Reading the interface between an antibody Fv and a HicA family toxin

A lone tryptophan sits on one of the strands of this target, a type II toxin-antitoxin system HicA family toxin from Hyphomicrobiales. The site around it takes in neighbouring strands, a stretch rich in lysine and glycine, and part of a helix. The binder is an antibody Fv, with VH and VL each numbered sequentially along the chain. Every structure and binding effect described here is computed, and none is measured.

Target sequence: MDKRDRFIAELRNEAKAQGLAFRVSKSKGKGGHATVWVGDRFTTLPSREIDPKTAAKIKKGLGLI

Starting design: VH: QVQLKESGPGLVAPSQSLSITCTVSGFSLTDYDASWIRQPPGKGLEWLGVIYDDGFVDYNSAFLSRLSISKDNSKSQVFLKMNSLQTDDTAIYYCVRNEDFALDVWGAGTTVTVSS VL: DVLMTQTPLSLPVSLGDQASISCRSSQSLVLSNGFIVLEWYLQKPGQSPQLLIYKVSNRFSGVPDRFSGSGSGTDFTLKINRVEAEDLGLYYCFQRFQRSATFGGGTKLEIK

Predicted structure:
């Protein structure tokens, strides 16, 4: 499991814990990025490791923290 | 060759329903999202909604009560259905491919006129 | 929903002029990863719209370098450095933020 997929799994578990819908897409039309939806919010994730500061910003923007 | 081709009824009476089929070629609907956008005569572009690669749909909130978007991945078709048409629903209706969130390939559009 | 205010509604120019078109959003469009889904489209007479700029400032393939986009947060600008006849038409900004998607009201770029 690469480090982005590990972060996506973390987001999924945290969304589930809060009763928020979770969706992810890695299809060809996303240009190598993953699009992640938590409830009504989305972000995109590059195919690389995400440092803790950026991870916290992402979680805050998705409404998880 | 990436193409989207809209096919609609042309003329529709008020209070009736609109059905438009978008047939896509050159890409898969499991790989790309597709949007519906309309343009009334002499007016600006109006986003109606998007169907995502996974089948989830976001709608323009103004149309939630009467708009339905669906697709058939195996037939390479995207569908728009709009109920309770009025004359101000007269417009060109576009089917559009999303590359990520960019509206990168547009169909030529199909003109729908709502008139008695 | 996010509202997009686009100005001016009409922009008369002479060929070779610099043109500038503005869009303002009713709230910040910055995603949690720092990106902004803000795009510019041109609709030439009798044609479907075509993508010019995506993610605020990136030119789409085949778009001349006289087109540039800029902005941040809530304020965005499309500039055309030296207007050519093929640039005339209707310009629209477009945003995606969360479940919202909105076009600006449009700007008609036309000859004085």
């Amino acid at each position: 499991m690469d480090k982005r997929d590990r972060f996506i799994a973390e987001l999924r578990n945290e969304a589930k814990a809060q009763g928020l819908a979770f969706r992810v897409s890695k299809s060809k039309g996303k240009g190598g990025h993953a699009t992640v939806w938590v409830g009504d919010r989305f972000t995109t994730l590059p195919s690389r490791e995400i440092d803790p500061k950026t991870a916290a910003k992402i979680k805050k923007g998705l409404g998880l923290i | 060759q990436v193409q989207l081709k809209e096919s609609g009824p042309g003329l529709v009476a008020p209070s009736q329903s609109l059905s438009i089929t978008c047939t896509v070629s050159g890409f898969s609907l499991t790989d790309y999202d597709a949007s519906w956008i309309r343009q009334p005569p002499g007016k600006g572009l109006e986003w109606l909604g998007v169907i995502y690669d996974d089948g989830f749909v976001d709608y323009n909130s103004a149309f939630l009560s009467r708009l339905s978007i669906s697709k058939d991945n195996s037939k390479s078709q995207v569908f728009l259905k709009m109920n309770s048409l009025q004359t101000d629903d007269t417009a060109i209706y576009y089917c559009v491919r999303n590359e990520d969130f960019a509206l990168d390939v547009w169909g030529a559009g199909t003109t729908v006129t709502v008139s008695s | 929903d996010v509202l997009m205010t686009q100005t001016p509604l009409s922009l008369p120019v002479s060929l070779g002029d610099q043109a500038s078109i503005s869009c303002r959003s009713s709230q910040s469009l910055v995603l949690s990863n720092g990106f902004i889904v803000l795009e510019w489209y041109l609709q030439k007479p009798g044609q479907s719209p075509q993508l010019l700029i995506y993610k605020v400032s990136n030119r789409f393939s085949g778009v001349p370098d006289r087109f540039s986009g800029s902005g941040s947060g809530t304020d965005f600008t499309l500039k055309i450095n030296r207007v050519e006849a093929e640039d005339l038409g209707l310009y629209y900004c477009f945003q995606r933020f969360q479940r919202s998607a909105t076009f600006g009201g449009g700007t008609k770029l036309e000859i004085k």

Binder residues carry the label VH or VL, and the others belong to the target. Each trial makes one substitution in the baseline, the best design so far, which at first is the starting design.

What is the effect on binding of proline in place of VH Asp31, in CDR-H1?

Result: Strongly negative, by prediction. The aspartate rests against the target's Lys28, and its backbone hydrogen bonds to Ser27 and Gly29. With proline, no reliable bound arrangement emerges. Proline removes a negative charge beside a lysine and constrains the backbone, and either could unsettle this close pairing of the chains.

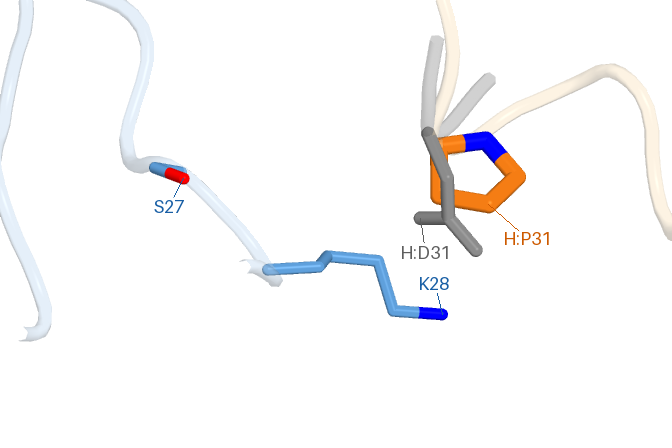
Proline in place of VH Asp31 near Ser27 and Lys28, with the old side chain gray, the new one orange and target residues blue, as in all the close-ups. Dashes in these pictures mark polar contacts in a single prediction; a bond that most other predictions lack is treated as absent in the text.

How does phenylalanine in place of VH Asp53, in CDR-H2, affect recognition of the target?

Result: Predicted recognition suffers badly. The aspartate hydrogen bonds to Ser25 and Ser27, whereas the variant cannot be placed on the target with confidence. A phenyl ring has no polar atoms to offer the serines and is probably too bulky for the space.

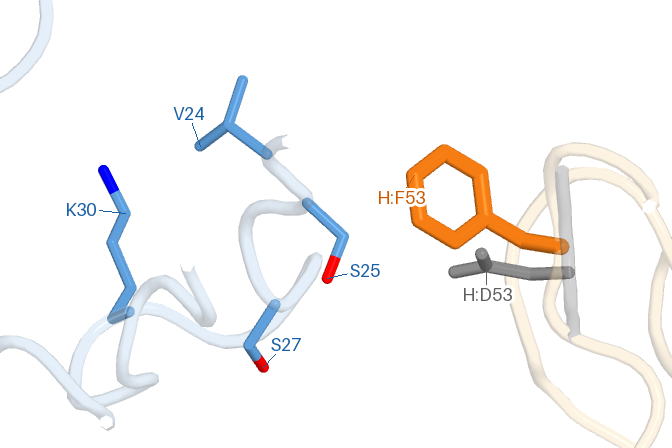
Phenylalanine in place of VH Asp53, with the target's Val24, Ser25, Ser27 and Lys30.

Is tyrosine in place of VH Asp31 bad news for binding?

Result: Yes, very bad news in the model, which finds no dependable complex. Tyrosine, unlike proline, keeps an ordinary backbone that could in principle still bond to Ser27 and Gly29. The side chain therefore seems to matter too, perhaps by being small and acidic next to Lys28.

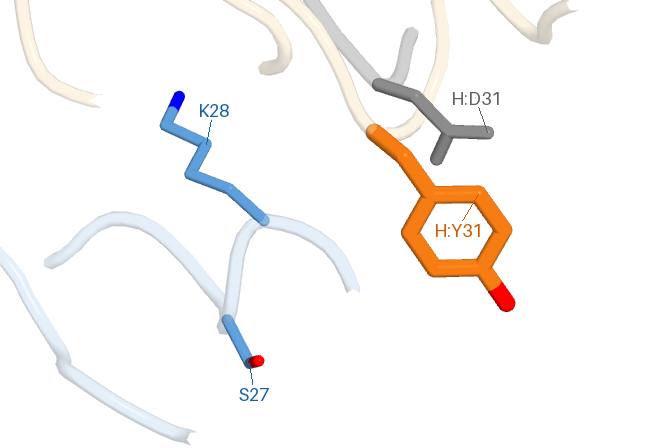
Tyrosine in place of VH Asp31, with the target's Ser27 and Lys28.

Does tyrosine in place of VH Asp53 hold the target more firmly than the baseline does?

Result: No, it is predicted to hold far less firmly, and its position on the target is uncertain. Tyrosine can hydrogen bond, but its hydroxyl lies at the far end of a large ring, apparently a poor stand-in for a short carboxylate reaching Ser25 and Ser27.

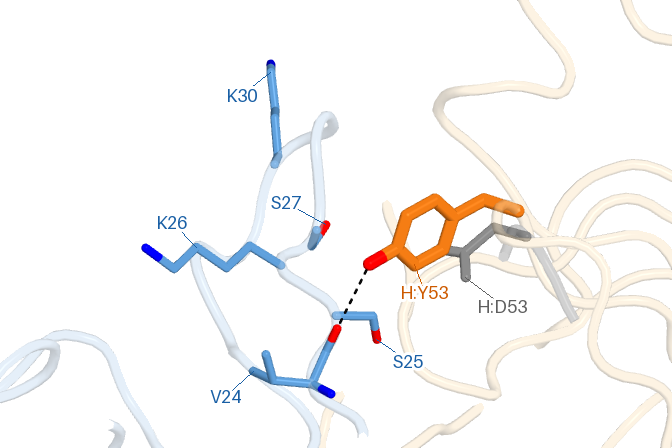
Tyrosine in place of VH Asp53, with the target's Val24, Ser25, Lys26, Ser27 and Lys30.

How would threonine in place of VL Ser32, in CDR-L1, change the interaction?

Result: It would be expected to weaken it. The serine hydrogen bonds to Thr43 and lies against Ile58 and Gly61 on the helix. Threonine keeps the hydroxyl and adds only a methyl group, yet gives no convincing bound structure. Its branched shape may fit poorly here, though no contacts are available to confirm that.

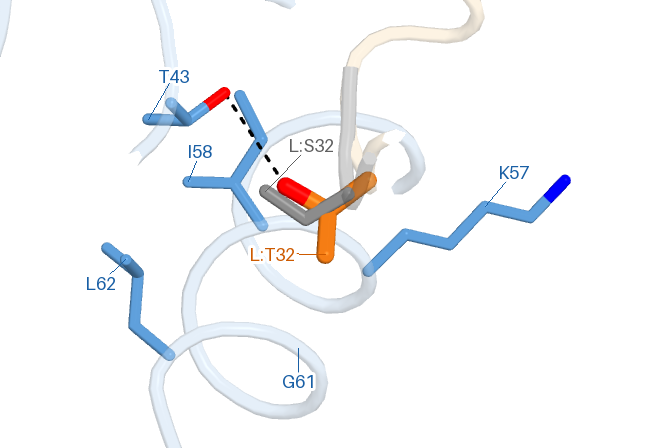
Threonine in place of VL Ser32, with the target's Thr43, Lys57, Ile58, Gly61 and Leu62.

Does tyrosine in place of VH Asp54, in CDR-H2, damage binding?

Result: It does; computed binding suffers heavily. The aspartate forms a salt bridge with Arg23, which a neutral tyrosine cannot reproduce, and the variant has no trustworthy placement. The charge pair probably helps anchor this loop.

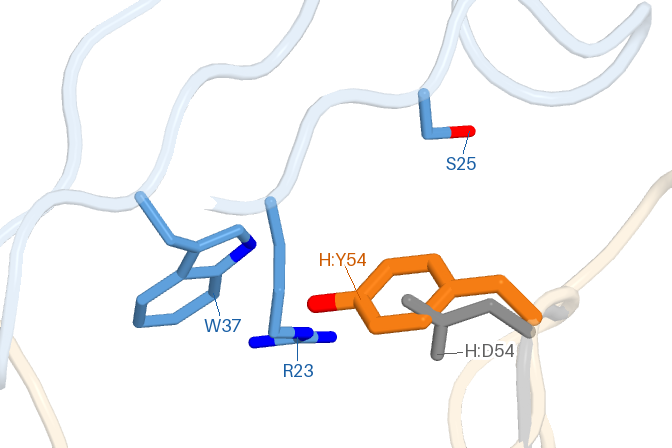
Tyrosine in place of VH Asp54, with the variant laid onto the baseline's pose beside the target's Arg23, Ser25 and Trp37.

What is the effect on binding of tryptophan in place of VH Tyr52, in CDR-H2?

Result: Sharply negative, as modelled. The tyrosine packs against Trp37, the target's lone tryptophan. The replacement is also aromatic, but the complex can no longer be modelled reliably. This suggests that the shape of the ring matters, and that a wider double ring does not fit.

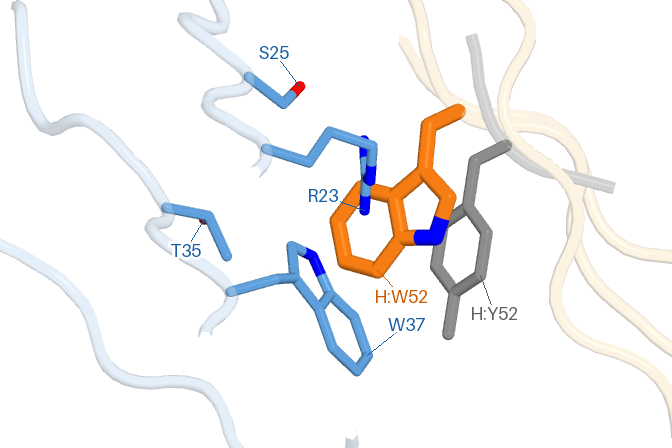
Tryptophan in place of VH Tyr52, with the target's Arg23, Ser25, Thr35 and Trp37.

What does serine in place of VH Phe101, in CDR-H3, do to recognition?

Result: Recognition is predicted to suffer. The phenylalanine covers Thr35, Trp37 and Phe42, a largely nonpolar patch on the strands. With serine, the binding geometry is unresolved. Such a small, polar side chain would presumably leave much of that patch uncovered.

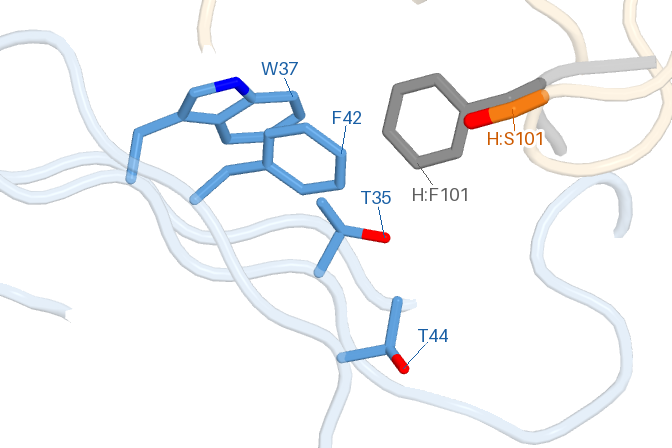
Serine in place of VH Phe101, with the target's Thr35, Trp37, Phe42 and Thr44.

Is methionine in place of VH Asp53 bad news for binding?

Result: Yes, the prediction is bad news, though milder than for the two aromatics. Methionine touches Ser25 but makes neither of the aspartate's hydrogen bonds. The damage also reaches CDR-H1, where VH Asp31 loses its backbone bonds to Ser27 and Gly29, and VH Tyr32 loses contact with Gly29. The aspartate thus appears to help hold this stretch of the target in position for the neighbouring loop.

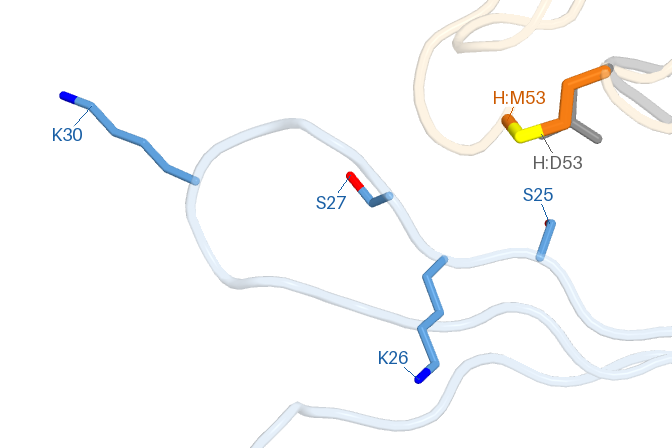
Methionine in place of VH Asp53, with the target's Ser25, Lys26, Ser27 and Lys30.

Does tyrosine in place of VH Glu99, in CDR-H3, hold the target more firmly than the baseline does?

Result: Yes, more firmly by prediction. The glutamate only grazes Lys28, Gly29 and Gly31, forming no salt bridge, while the tyrosine settles against both glycines. Glycine leaves the backbone exposed, and a flat ring can lie along it, which plausibly explains the gain. VH Tyr99 is carried forward in the new baseline.

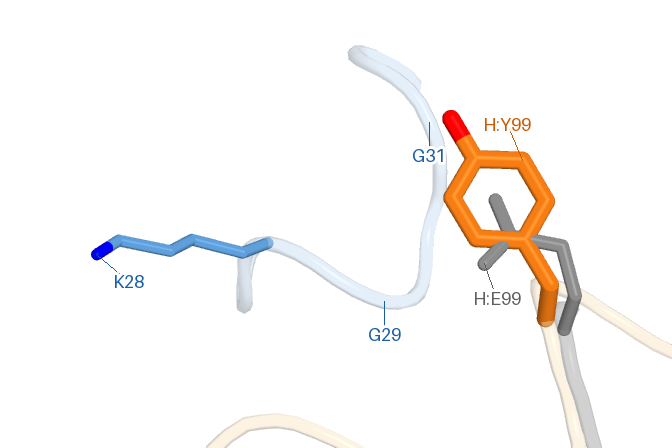
Tyrosine in place of VH Glu99, with the target's Lys28, Gly29 and Gly31.

How would glutamate in place of VL Phe35, in CDR-L1, change the interaction?

Result: It likely wouldn't change it, according to the model. The phenylalanine merely brushes His33 and Thr44, and the glutamate makes a hydrogen bond to Thr44. That bond may do little more than repay the cost of taking a charged group away from water. The baseline keeps its phenylalanine.

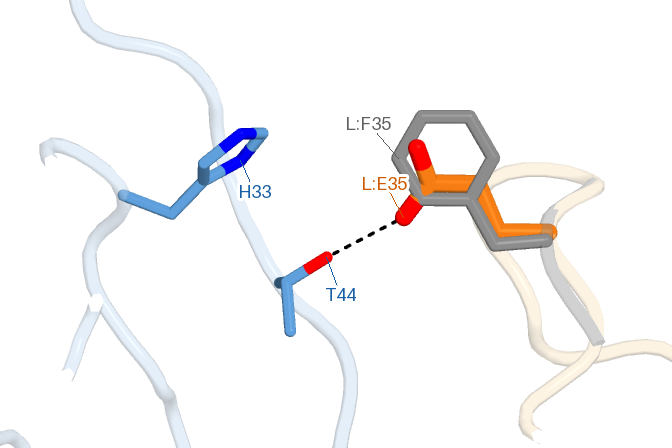
Glutamate in place of VL Phe35, with the target's His33 and Thr44.

Does tryptophan in place of VH Phe56, in CDR-H2, damage binding?

Result: It doesn't; predicted binding is stable. Both rings lie against Arg23, and aromatic faces generally pair well with arginine. There seems to be room for the larger ring but no reward for it, so the substitution is not kept.

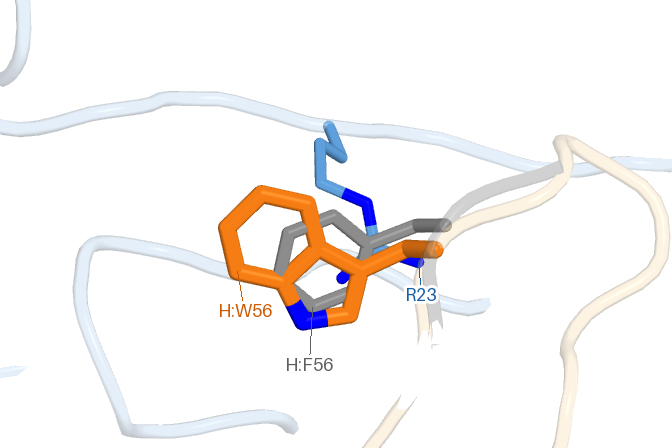
Tryptophan in place of VH Phe56, with the target's Arg23.

What is the effect on binding of tryptophan in place of VH Asp53?

Result: Strongly negative in the calculation, with no credible bound structure. Like phenylalanine, tyrosine and methionine, tryptophan is larger than aspartate and uncharged. Together they suggest that Ser25 and Ser27 call for a compact hydrogen bond acceptor, and that rings are especially hard to accommodate.

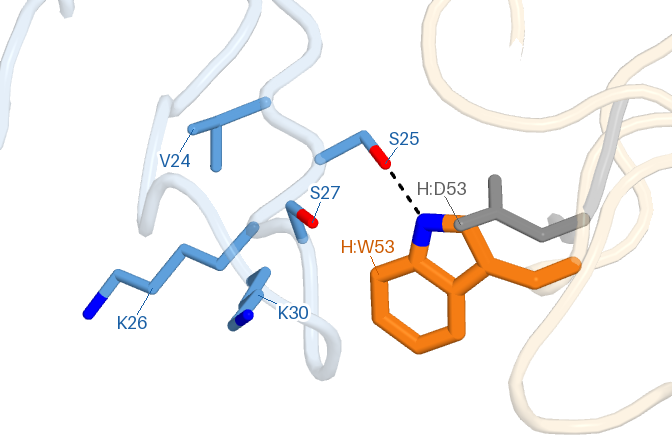
Tryptophan in place of VH Asp53, with the target's Val24, Ser25, Lys26, Ser27 and Lys30.

How does arginine in place of VH Tyr52 affect recognition?

Result: Modelled recognition suffers severely, and the variant finds no settled position. Arginine can stack on a tryptophan, but here it gives up the tyrosine's fit against Trp37 and brings positive charge near Arg23. Since tryptophan also fares poorly, the position seems to depend on tyrosine's particular size and shape.

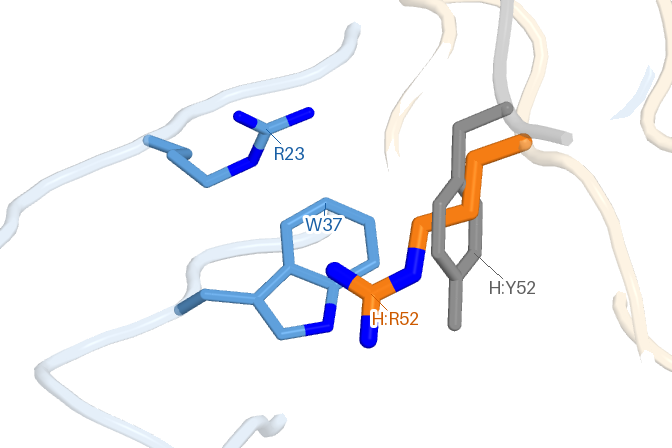
Arginine in place of VH Tyr52, with the target's Arg23 and Trp37.

Is tryptophan in place of VH Asp31 bad news for binding?

Result: Yes, it is predicted to be very bad news. Tryptophan still leans on Lys28, but the backbone hydrogen bonds to Ser27 and Gly29 are gone. A side-chain substitution can therefore cost backbone contacts. All three replacements here trade a small acid for a ring, so lost charge and altered shape cannot be told apart as causes.

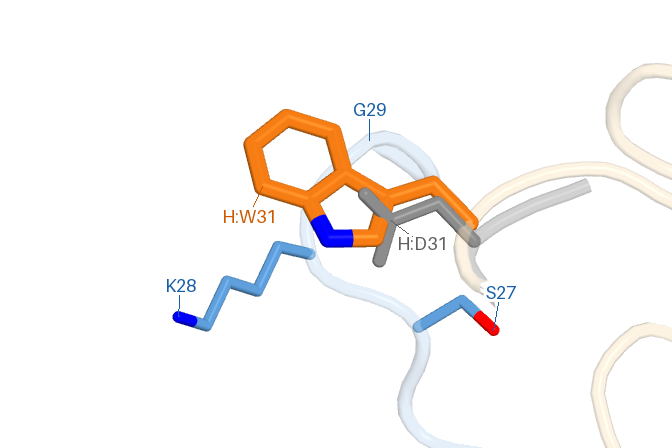
Tryptophan in place of VH Asp31, with the target's Ser27, Lys28 and Gly29.

Does arginine in place of VH Asp100, in CDR-H3, hold the target more firmly than the baseline does?

Result: No, far less firmly in the model, which cannot place it with any certainty. The aspartate's hydrogen bond to Gly29 runs from backbone to backbone, so that contact alone does not explain the loss. A long, positive side chain may be repelled by Lys28 and Lys30, or may crowd the glycines.

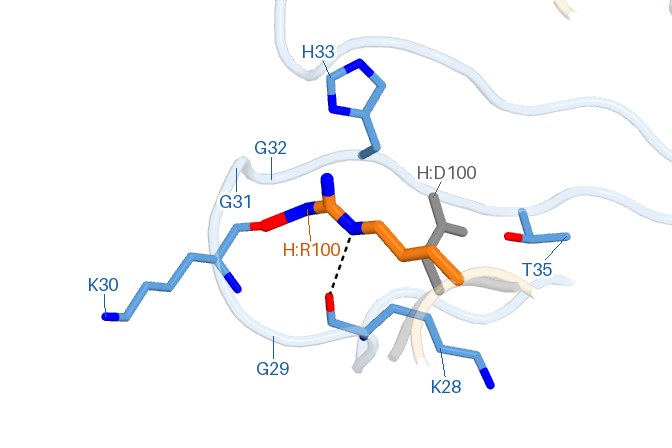
Arginine in place of VH Asp100, with the target's Lys28, Gly29, Lys30, Gly31, Gly32, His33 and Thr35.

How would proline in place of VL Ser32 change the interaction?

Result: It would be expected to strengthen it. The serine's hydrogen bond to Thr43 disappears, as does one from neighbouring VL Asn33 to the same residue. In exchange, proline packs against Thr43, keeps the contacts with Ile58 and Gly61, and reaches Leu62. Its compact nonpolar ring seems to suit this meeting of strand and helix, and may also steady the loop. Given that threonine keeps the hydroxyl and fares worse, shape appears to count for more here than hydrogen bonding. VL Pro32 is carried forward.

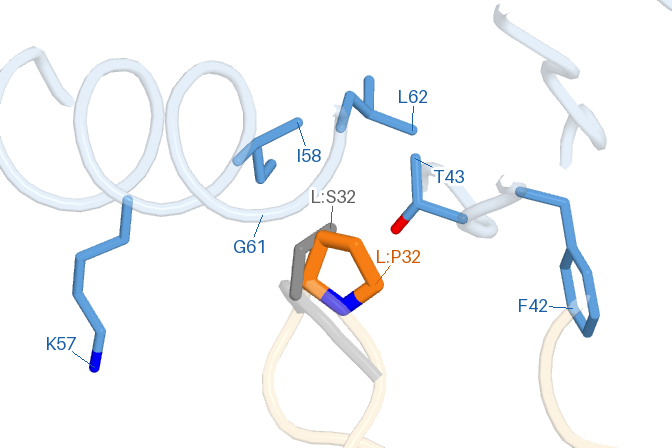
Proline in place of VL Ser32, with the target's Phe42, Thr43, Lys57, Ile58, Gly61 and Leu62.

The best design overall combines tyrosine in place of VH Glu99 with proline in place of VL Ser32. It is predicted to bind far better than the starting design, and its interface is modelled with confidence.

Final design: VH: QVQLKESGPGLVAPSQSLSITCTVSGFSLTDYDASWIRQPPGKGLEWLGVIYDDGFVDYNSAFLSRLSISKDNSKSQVFLKMNSLQTDDTAIYYCVRNYDFALDVWGAGTTVTVSS VL: DVLMTQTPLSLPVSLGDQASISCRSSQSLVLPNGFIVLEWYLQKPGQSPQLLIYKVSNRFSGVPDRFSGSGSGTDFTLKINRVEAEDLGLYYCFQRFQRSATFGGGTKLEIK

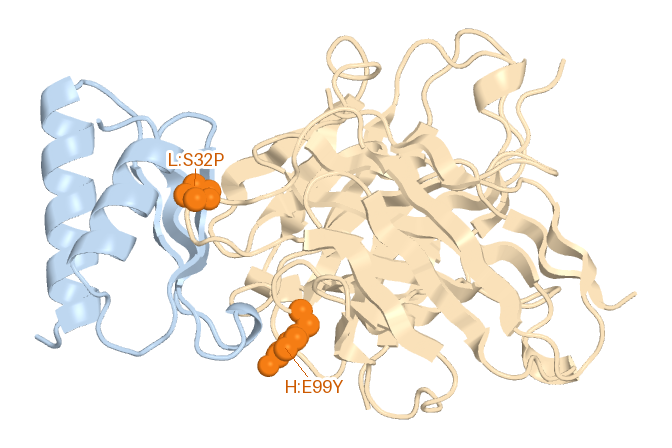
The whole final complex, with the target pale blue, the binder pale orange and the side chains that differ from the start shown as orange spheres.

What does this target want from a binder? Along the lysine-rich stretch and the strand leading into it, the predictions favor short acidic side chains. VH Asp53 bonds to Ser25 and Ser27, VH Asp54 pairs with Arg23, and VH Asp31 and VH Asp100 bring their backbones against Gly29. The models also keep salt bridges from VH Asp33 to Lys30 and from VL Arg99 to Asp40, and hydrogen bonds from VL Asn33 to Thr43 and Thr44, although no trial varies those binder residues.

Around this polar framework, the predictions favor well-fitted rings: VH Tyr52 on Trp37, VH Phe101 on Thr35 and Phe42, VH Tyr99 along Gly29 and Gly31, and VL Pro32 against Thr43 and the helix. VH position 56 accepts either aromatic tried, and VL position 35 accepts phenylalanine or glutamate. The predictions argue against rings at VH positions 31, 53 and 54, methionine at VH 53, arginine at VH 52 or 100, tryptophan at VH 52, serine at VH 101 and threonine at VL 32. They favor keeping the anchoring aspartates and adding close packing beside them, over the exposed glycines and at the edge of the helix.